# Mutations in a minibinder against a Salegentibacter protein

## The target and its site

The target was a phosphopantetheine–protein transferase domain-containing protein from *Salegentibacter*, possibly a single domain of it.

Target sequence: MIGNDIVDLQLAKTQSNWRRRGYLQKIFTKEERQQILDSENRDKMIWLFWSMKEAAYKAWQRKHNLAPKFNPCSLECFLQSSNSKSTTGKVIIEEESIFTKSFFNSNFIHSRASCREDEKIIWKSLSSKEDLRQSLLREFVATAGTFSKFPKLKKDRNFIPQFYIDDQALSYNFSLSHHGSFSGFAFSLNNS

The starting minibinder had 63 residues: MYTEESLEDAGLSPEALEFFLREDPFSSFIALLGILNERFPDLSDEQFEVVFSYFEPRLEGDW

Predicted structure:
Amino acid sequence: MIGNDIVDLQLAKTQSNWRRRGYLQKIFTKEERQQILDSENRDKMIWLFWSMKEAAYKAWQRKHNLAPKFNPCSLECFLQSSNSKSTTGKVIIEEESIFTKSFFNSNFIHSRASCREDEKIIWKSLSSKEDLRQSLLREFVATAGTFSKFPKLKKDRNFIPQFYIDDQALSYNFSLSHHGSFSGFAFSLNNS
Amino acid sequence: MYTEESLEDAGLSPEALEFFLREDPFSSFIALLGILNERFPDLSDEQFEVVFSYFEPRLEGDW
């Protein structure tokens, strides 16, 4: 199972005043708050950890077919390696490791998550002016193989997003996200 | 699943309960976080979880 999350950094500044007392304590663990406060770019660190938690929660919830029960403080982020444009990390949820990769610039942070460390993921960040679903479908058809018909997007009986040809799911997982001026998708190339 | 009954049973103040029961879907969790911190900074951890869990499946474009 996989997830993704994209954050419009400019919109996030207008939607949230994280400097208010108690804000960081409701969302971040003690260790995460220390890393945020010690960083040269606190806004970037906040939304990096946030997008990791969101992406990882989506992957984990879908793997377990769980009803929503989202408490950000119960998820703990760990950063493994970083450079100026990307971060590899993990999120611990109920003692499970969910593996993440994040891509960022001055405009957005896009995080993807997978329950398997070796998951083969195709992912892309888009302007919200682009057709997110059509872009996903074109990329999927270009990379996953030859299909008898152009696939469609539907939710299965467990409400998990799937690619369909007629009434048959193709057993590939995908995730969609949208925030402000940006959209993103991720899909797994691992046939299940 | 968290429902309107879940919000009603969470021990929210009358003001908070009225606000959340009348609020249109949020565009993102970031918008929800901003409102919670600005308007309702004194929610318990349990109340915060109920509100977040109520709105998670009700965000626009949840796929």

The site combined helices, loops and strands. Binder helix 3 lay against target Y23, I27, W47 and W50, helix 4 followed the target loop from P68 to N71, and the terminal W63 reached the strands bearing target L153, F174 and L176. All structures, and all gains, losses and neutral effects, were computed rather than measured. Each mutant was compared with the parent sequence, meaning the best design up to that point.

## G34P and F52Y

Applied to the parent sequence, G34P and F52Y were predicted to disfavor binding. Binder G34, in helix 3, had grazed target Q15 and S16, while F52, in helix 4, had rested against target W50, F70 and P72. The mutant could not be placed reliably. Proline may have distorted the helix, or the tyrosine hydroxyl may have suited its nonpolar surroundings poorly.

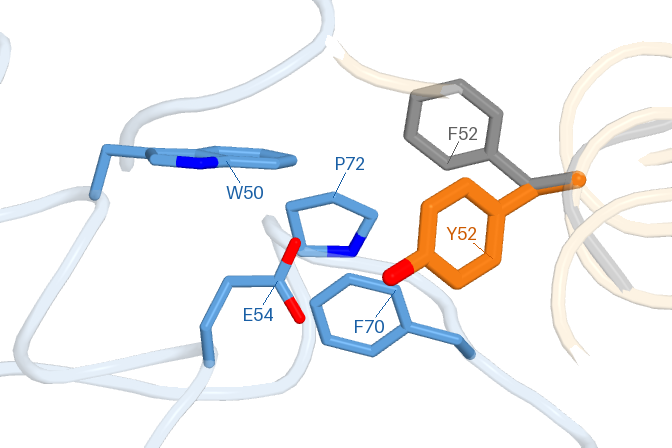
F52Y, overlaid on the parent's pose, near target W50, E54, F70 and P72, with the old side chain gray, the new one orange and target residues blue. Throughout, dashed lines are the polar contacts of just the one model drawn; the text counts only contacts that most of the models share.

## N37R and E49R

With N37R and E49R, the binder was expected to bind worse. Binder N37, in helix 3, had touched target R20 and Y23, and E49, in helix 4, had touched target K69 and N71. No dependable pose emerged. Both arginines brought positive charge toward basic residues, so repulsion was plausible at either position.

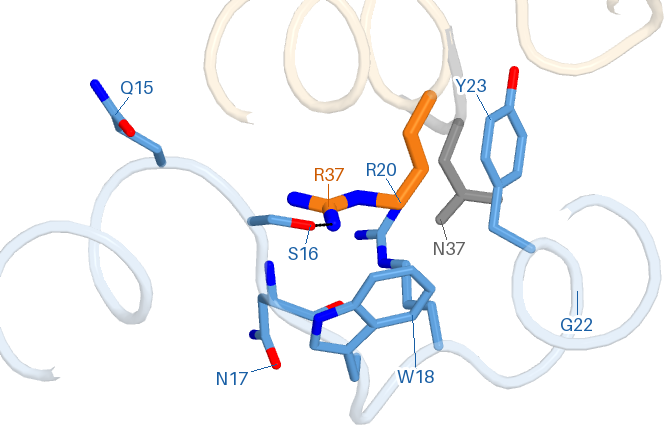
N37R among target Q15, S16, R20 and Y23.

## E56D

Mutant E56D behaved in the predictions as a binder equivalent to its parent. The shorter aspartate in helix 4 kept both the negative charge and the contact with target P68, suggesting that side-chain length mattered little here. The parent was retained.

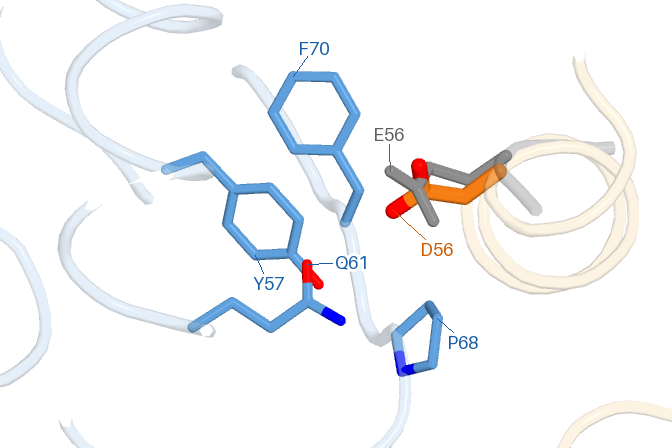
E56D beside target Y57, Q61, P68 and F70.

## N37F and D62R

In this model, N37F and D62R appeared to leave the binder better at binding the target. In helix 3, F37 kept the asparagine's contacts with target R20 and Y23 and added G22 and K26, as suits a ring lying along the aliphatic stems of basic residues. In the terminal loop, binder R62 preserved a backbone hydrogen bond to target K155, met K58 and formed a salt bridge with E54. Binder F48 also gained contact with target I27. Either mutation could have been responsible, and both entered the parent sequence.

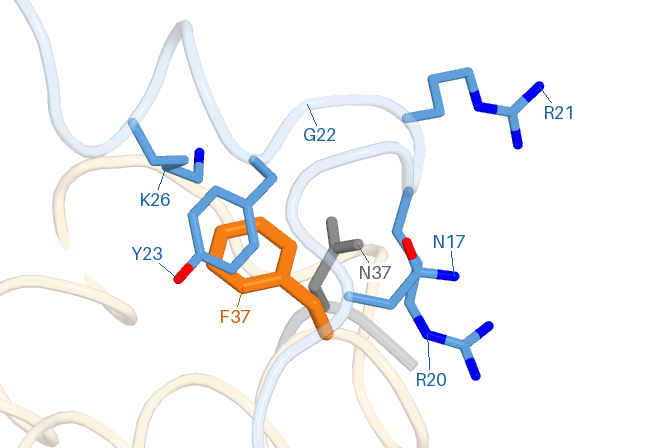
N37F beside target R20, G22, Y23 and K26.

## E60K

The computed estimate was that E60K left binding essentially unchanged. Neither glutamate nor lysine at this binder loop position made a lasting contact with the target, which probably explained why charge reversal was tolerated. The mutation was not kept.

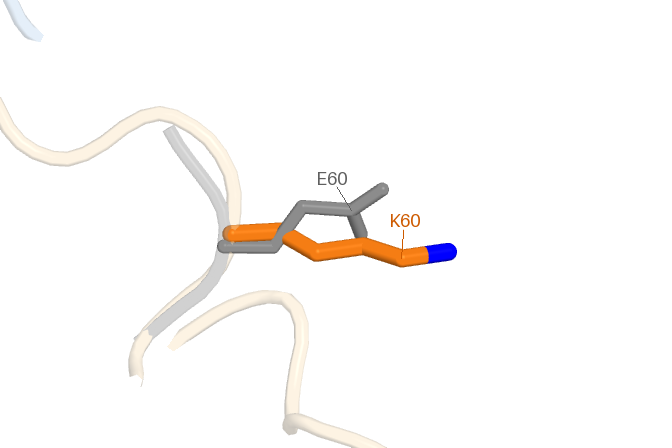
E60K, with no target residue near enough to be drawn.

## E56A

E56A was predicted to be binding-neutral. The helix 4 glutamate had lain against target Y57 and P68, whereas alanine only brushed target Y57 and F70. As with aspartate, the result suggested that this side chain contributed little. The parent kept E56.

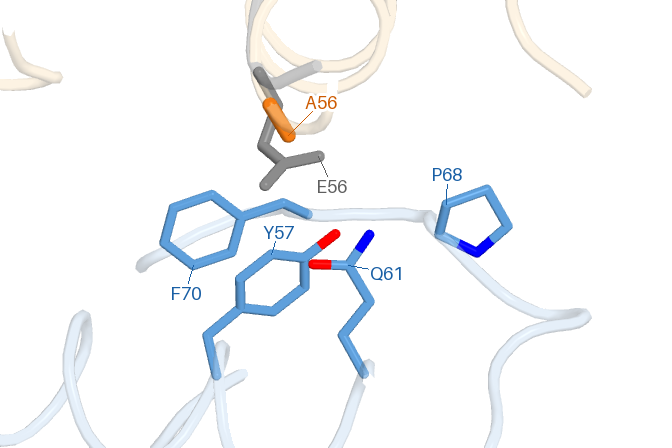
E56A beside target Y57, Q61, P68 and F70.

## F37Y and F52R

When F37Y and F52R were made, the binder was expected to bind far worse. Binder F37 had contacted target R20, G22, Y23 and K26, and F52 had contacted target W50, F70 and P72, but the mutant's placement was uncertain. A charge on that nonpolar patch seemed the likelier cause, although the added hydroxyl at position 37 could not be excluded.

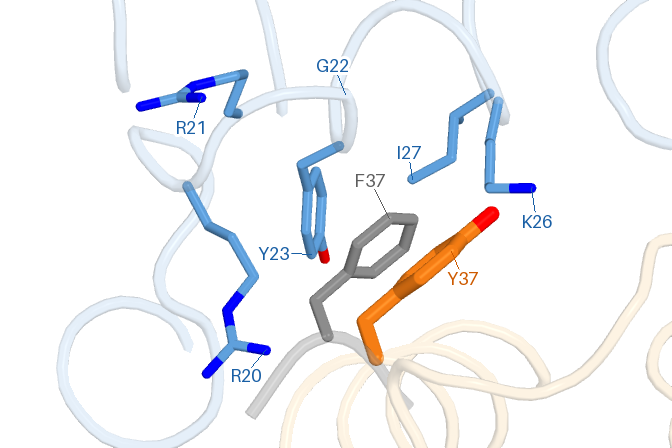
F37Y near target R20, G22, Y23 and K26.

## F52L

Mutant F52L behaved, by prediction, as a greatly improved binder. Leucine kept the contacts with target F70 and P72 but gave up W50. Elsewhere, binder S53 gained target K69, and binder F48 lost target I27. These contacts did not account for so large a gain. Possibly a smaller, still hydrophobic side chain let helix 4 sit more comfortably, a reading consistent with the tyrosine and arginine mutants. F52L joined the parent sequence.

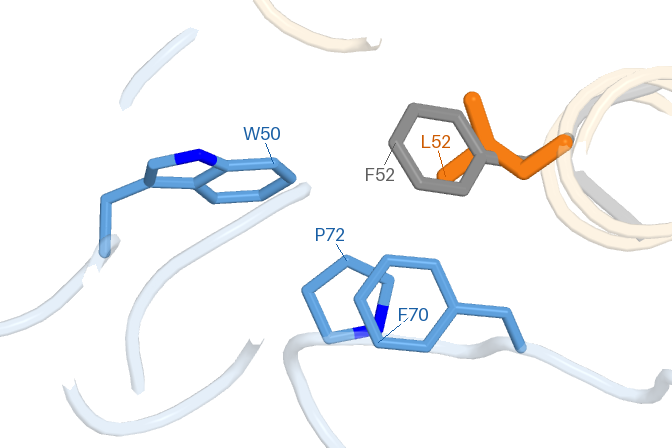
F52L against target W50, F70 and P72.

## A31E

In the model, A31E left the binder no better or worse at binding. In helix 3, glutamate made fuller contact with target Q15 than alanine had, and binder E49 gained a hydrogen bond to target N71. However, binder D42 lost its salt bridge with target R21, and binder E56 lost its hydrogen bond to target Q61 and its contact with P68. The changes may have offset one another, and the parent stood.

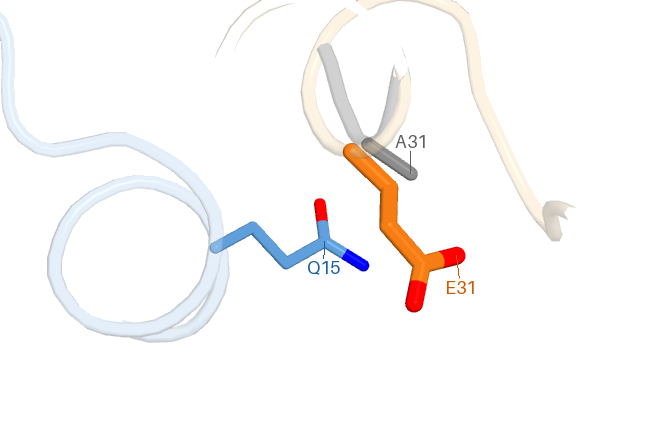
A31E next to target Q15.

## F37H

The calculation indicated that F37H weakened binding. Histidine retained target Y23 but lost R20, G22 and K26. The binder's D42 salt bridge and E56 hydrogen bond also disappeared, while its Y2 gained contact with target K69. The smaller, more polar ring apparently covered this surface less well, so phenylalanine was retained.

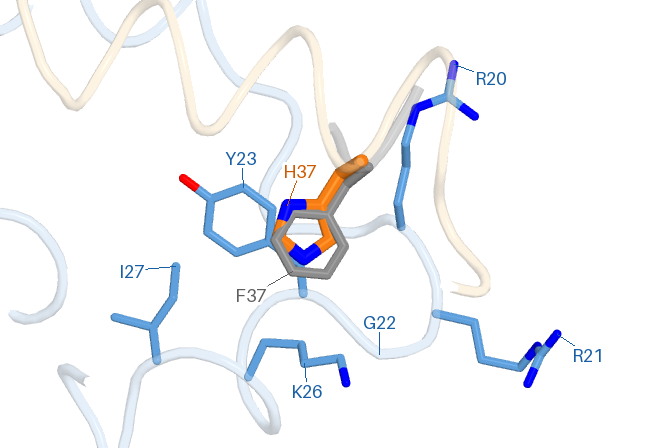
F37H near target R20, G22, Y23 and K26.

## G34R and E38M

Applied together, G34R and E38M were predicted to disfavor binding strongly. In helix 3, binder G34 had lain close to target Q15 and S16, and E38 against target R20. The model found no convincing arrangement for the mutant. Arginine may have crowded a space suited to glycine, while methionine removed a negative charge beside a basic residue; these effects were not separated.

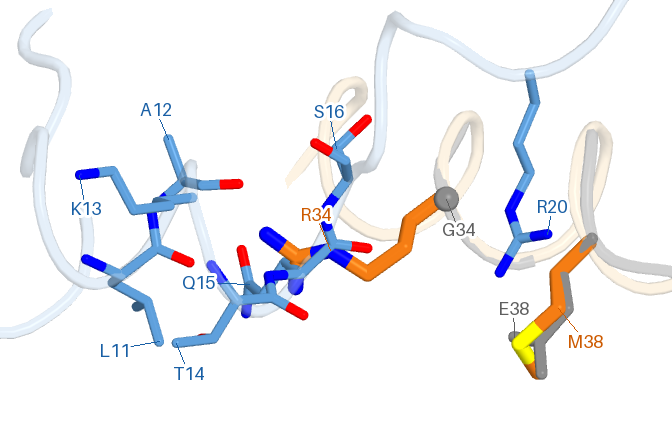
G34R and E38M, overlaid on the parent's pose, near target A12, Q15, S16 and R20.

## S27P

With S27P, the binder was expected to bind about equally well. This loop serine had only skimmed target Q15, and proline made no persistent contact. Binder Y2 gained target K69, and binder E56 lost its hydrogen bond to target Q61. The position seemed peripheral, and serine was kept.

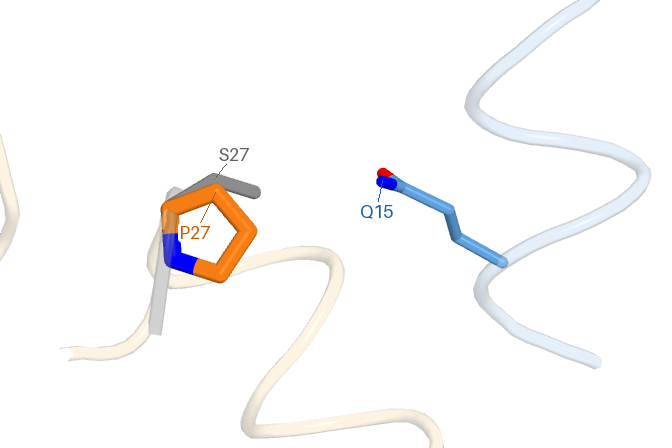
S27P near target Q15.

## L43G and F48Y

The L43G and F48Y mutant behaved as a severely compromised binder in the predictions. Loop position 43 kept its backbone hydrogen bond to target K26, and position 48, in helix 4, still lay against K26. Binder F37 gained target I27, but the hydrogen bonds from binder E56 to target Q61 and from binder R62 to target K155 were lost. The contacts explained little of the decline; a more flexible loop or a poorly accommodated hydroxyl may have unsettled the binder itself.

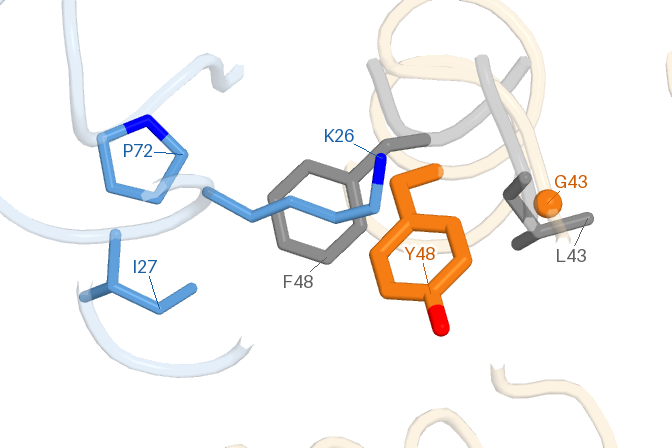
L43G and F48Y near target K26, I27 and P72.

## S28T

In this model, S28T appeared to make little difference to binding. The loop serine had made glancing contact with target Q15 and H179. Threonine, with its extra methyl group, settled against H179, and binder Y2 gained target K69. The added contact brought no evident benefit and was not carried forward.

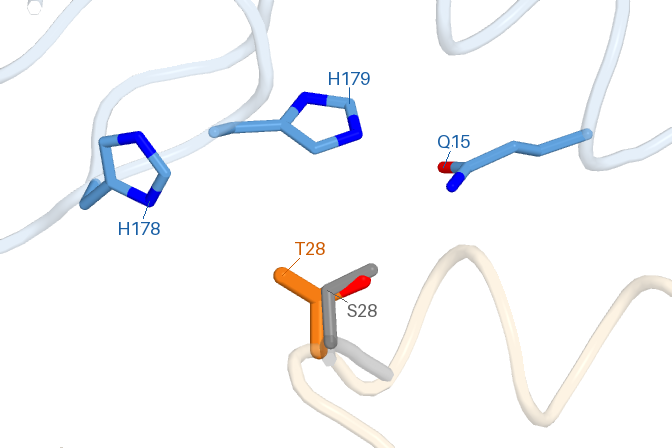
S28T beside target Q15, H178 and H179.

## I30R and P41L

The prediction was that I30R and P41L greatly weakened binding. In helix 3, binder I30 had nestled among target V7, A12, W47, W50 and H179. Arginine kept all but A12, added salt bridges with target D5 and E54, and hydrogen-bonded to target I6, S16 and H179. Binder R62, meanwhile, lost its own salt bridge with target E54. Loop position 41 only grazed target R21, whether as proline or leucine. Burying a charge may have cost more than the new bonds repaid, although losing the proline could also have mattered.

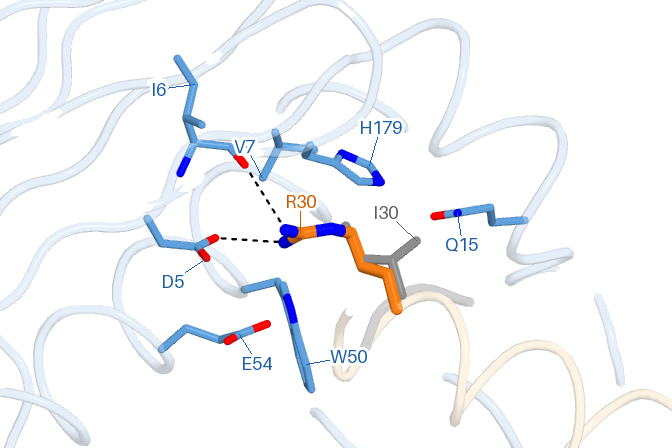
I30R among target D5, V7, W50, E54 and H179.

## The final design

The best design carried N37F, F52L and D62R. Its interface was modelled with confidence, and it was predicted to bind far better than the starting design.

Final sequence: MYTEESLEDAGLSPEALEFFLREDPFSSFIALLGILFERFPDLSDEQFEVVLSYFEPRLEGRW

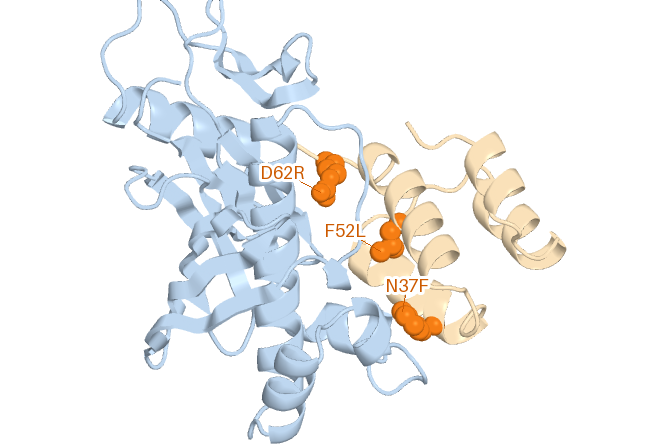
The final complex, with the target pale blue, the binder pale orange and the side chains that differ from the start as orange spheres.

## What the predictions favored

The modelled interface rested on hydrophobic binder residues. F29, I30 and L33 covered the surface around target W50, and W63 lay among target L153, P161, F174 and L176; of these, only I30 was varied. The clearest preferences were leucine over phenylalanine at position 52, against target F70 and P72, and phenylalanine over histidine at position 37, beside target Y23.

Complementary charges surrounded this core. Binder D42 and D45 paired with target R21 and K26, and binder R62 with target E54, although their individual worth was not established. Binder positions 27, 28, 31, 56 and 60 tolerated the substitutions tried, without gain.

On the evidence of double mutants alone, the predictions argued against arginine or tyrosine at positions 37 and 52, arginine at 30, replacing G34, removing the acidic residues at 38 and 49, and combining L43G with F48Y. Overall, they favored well-fitted nonpolar side chains in the core over simply adding contacts.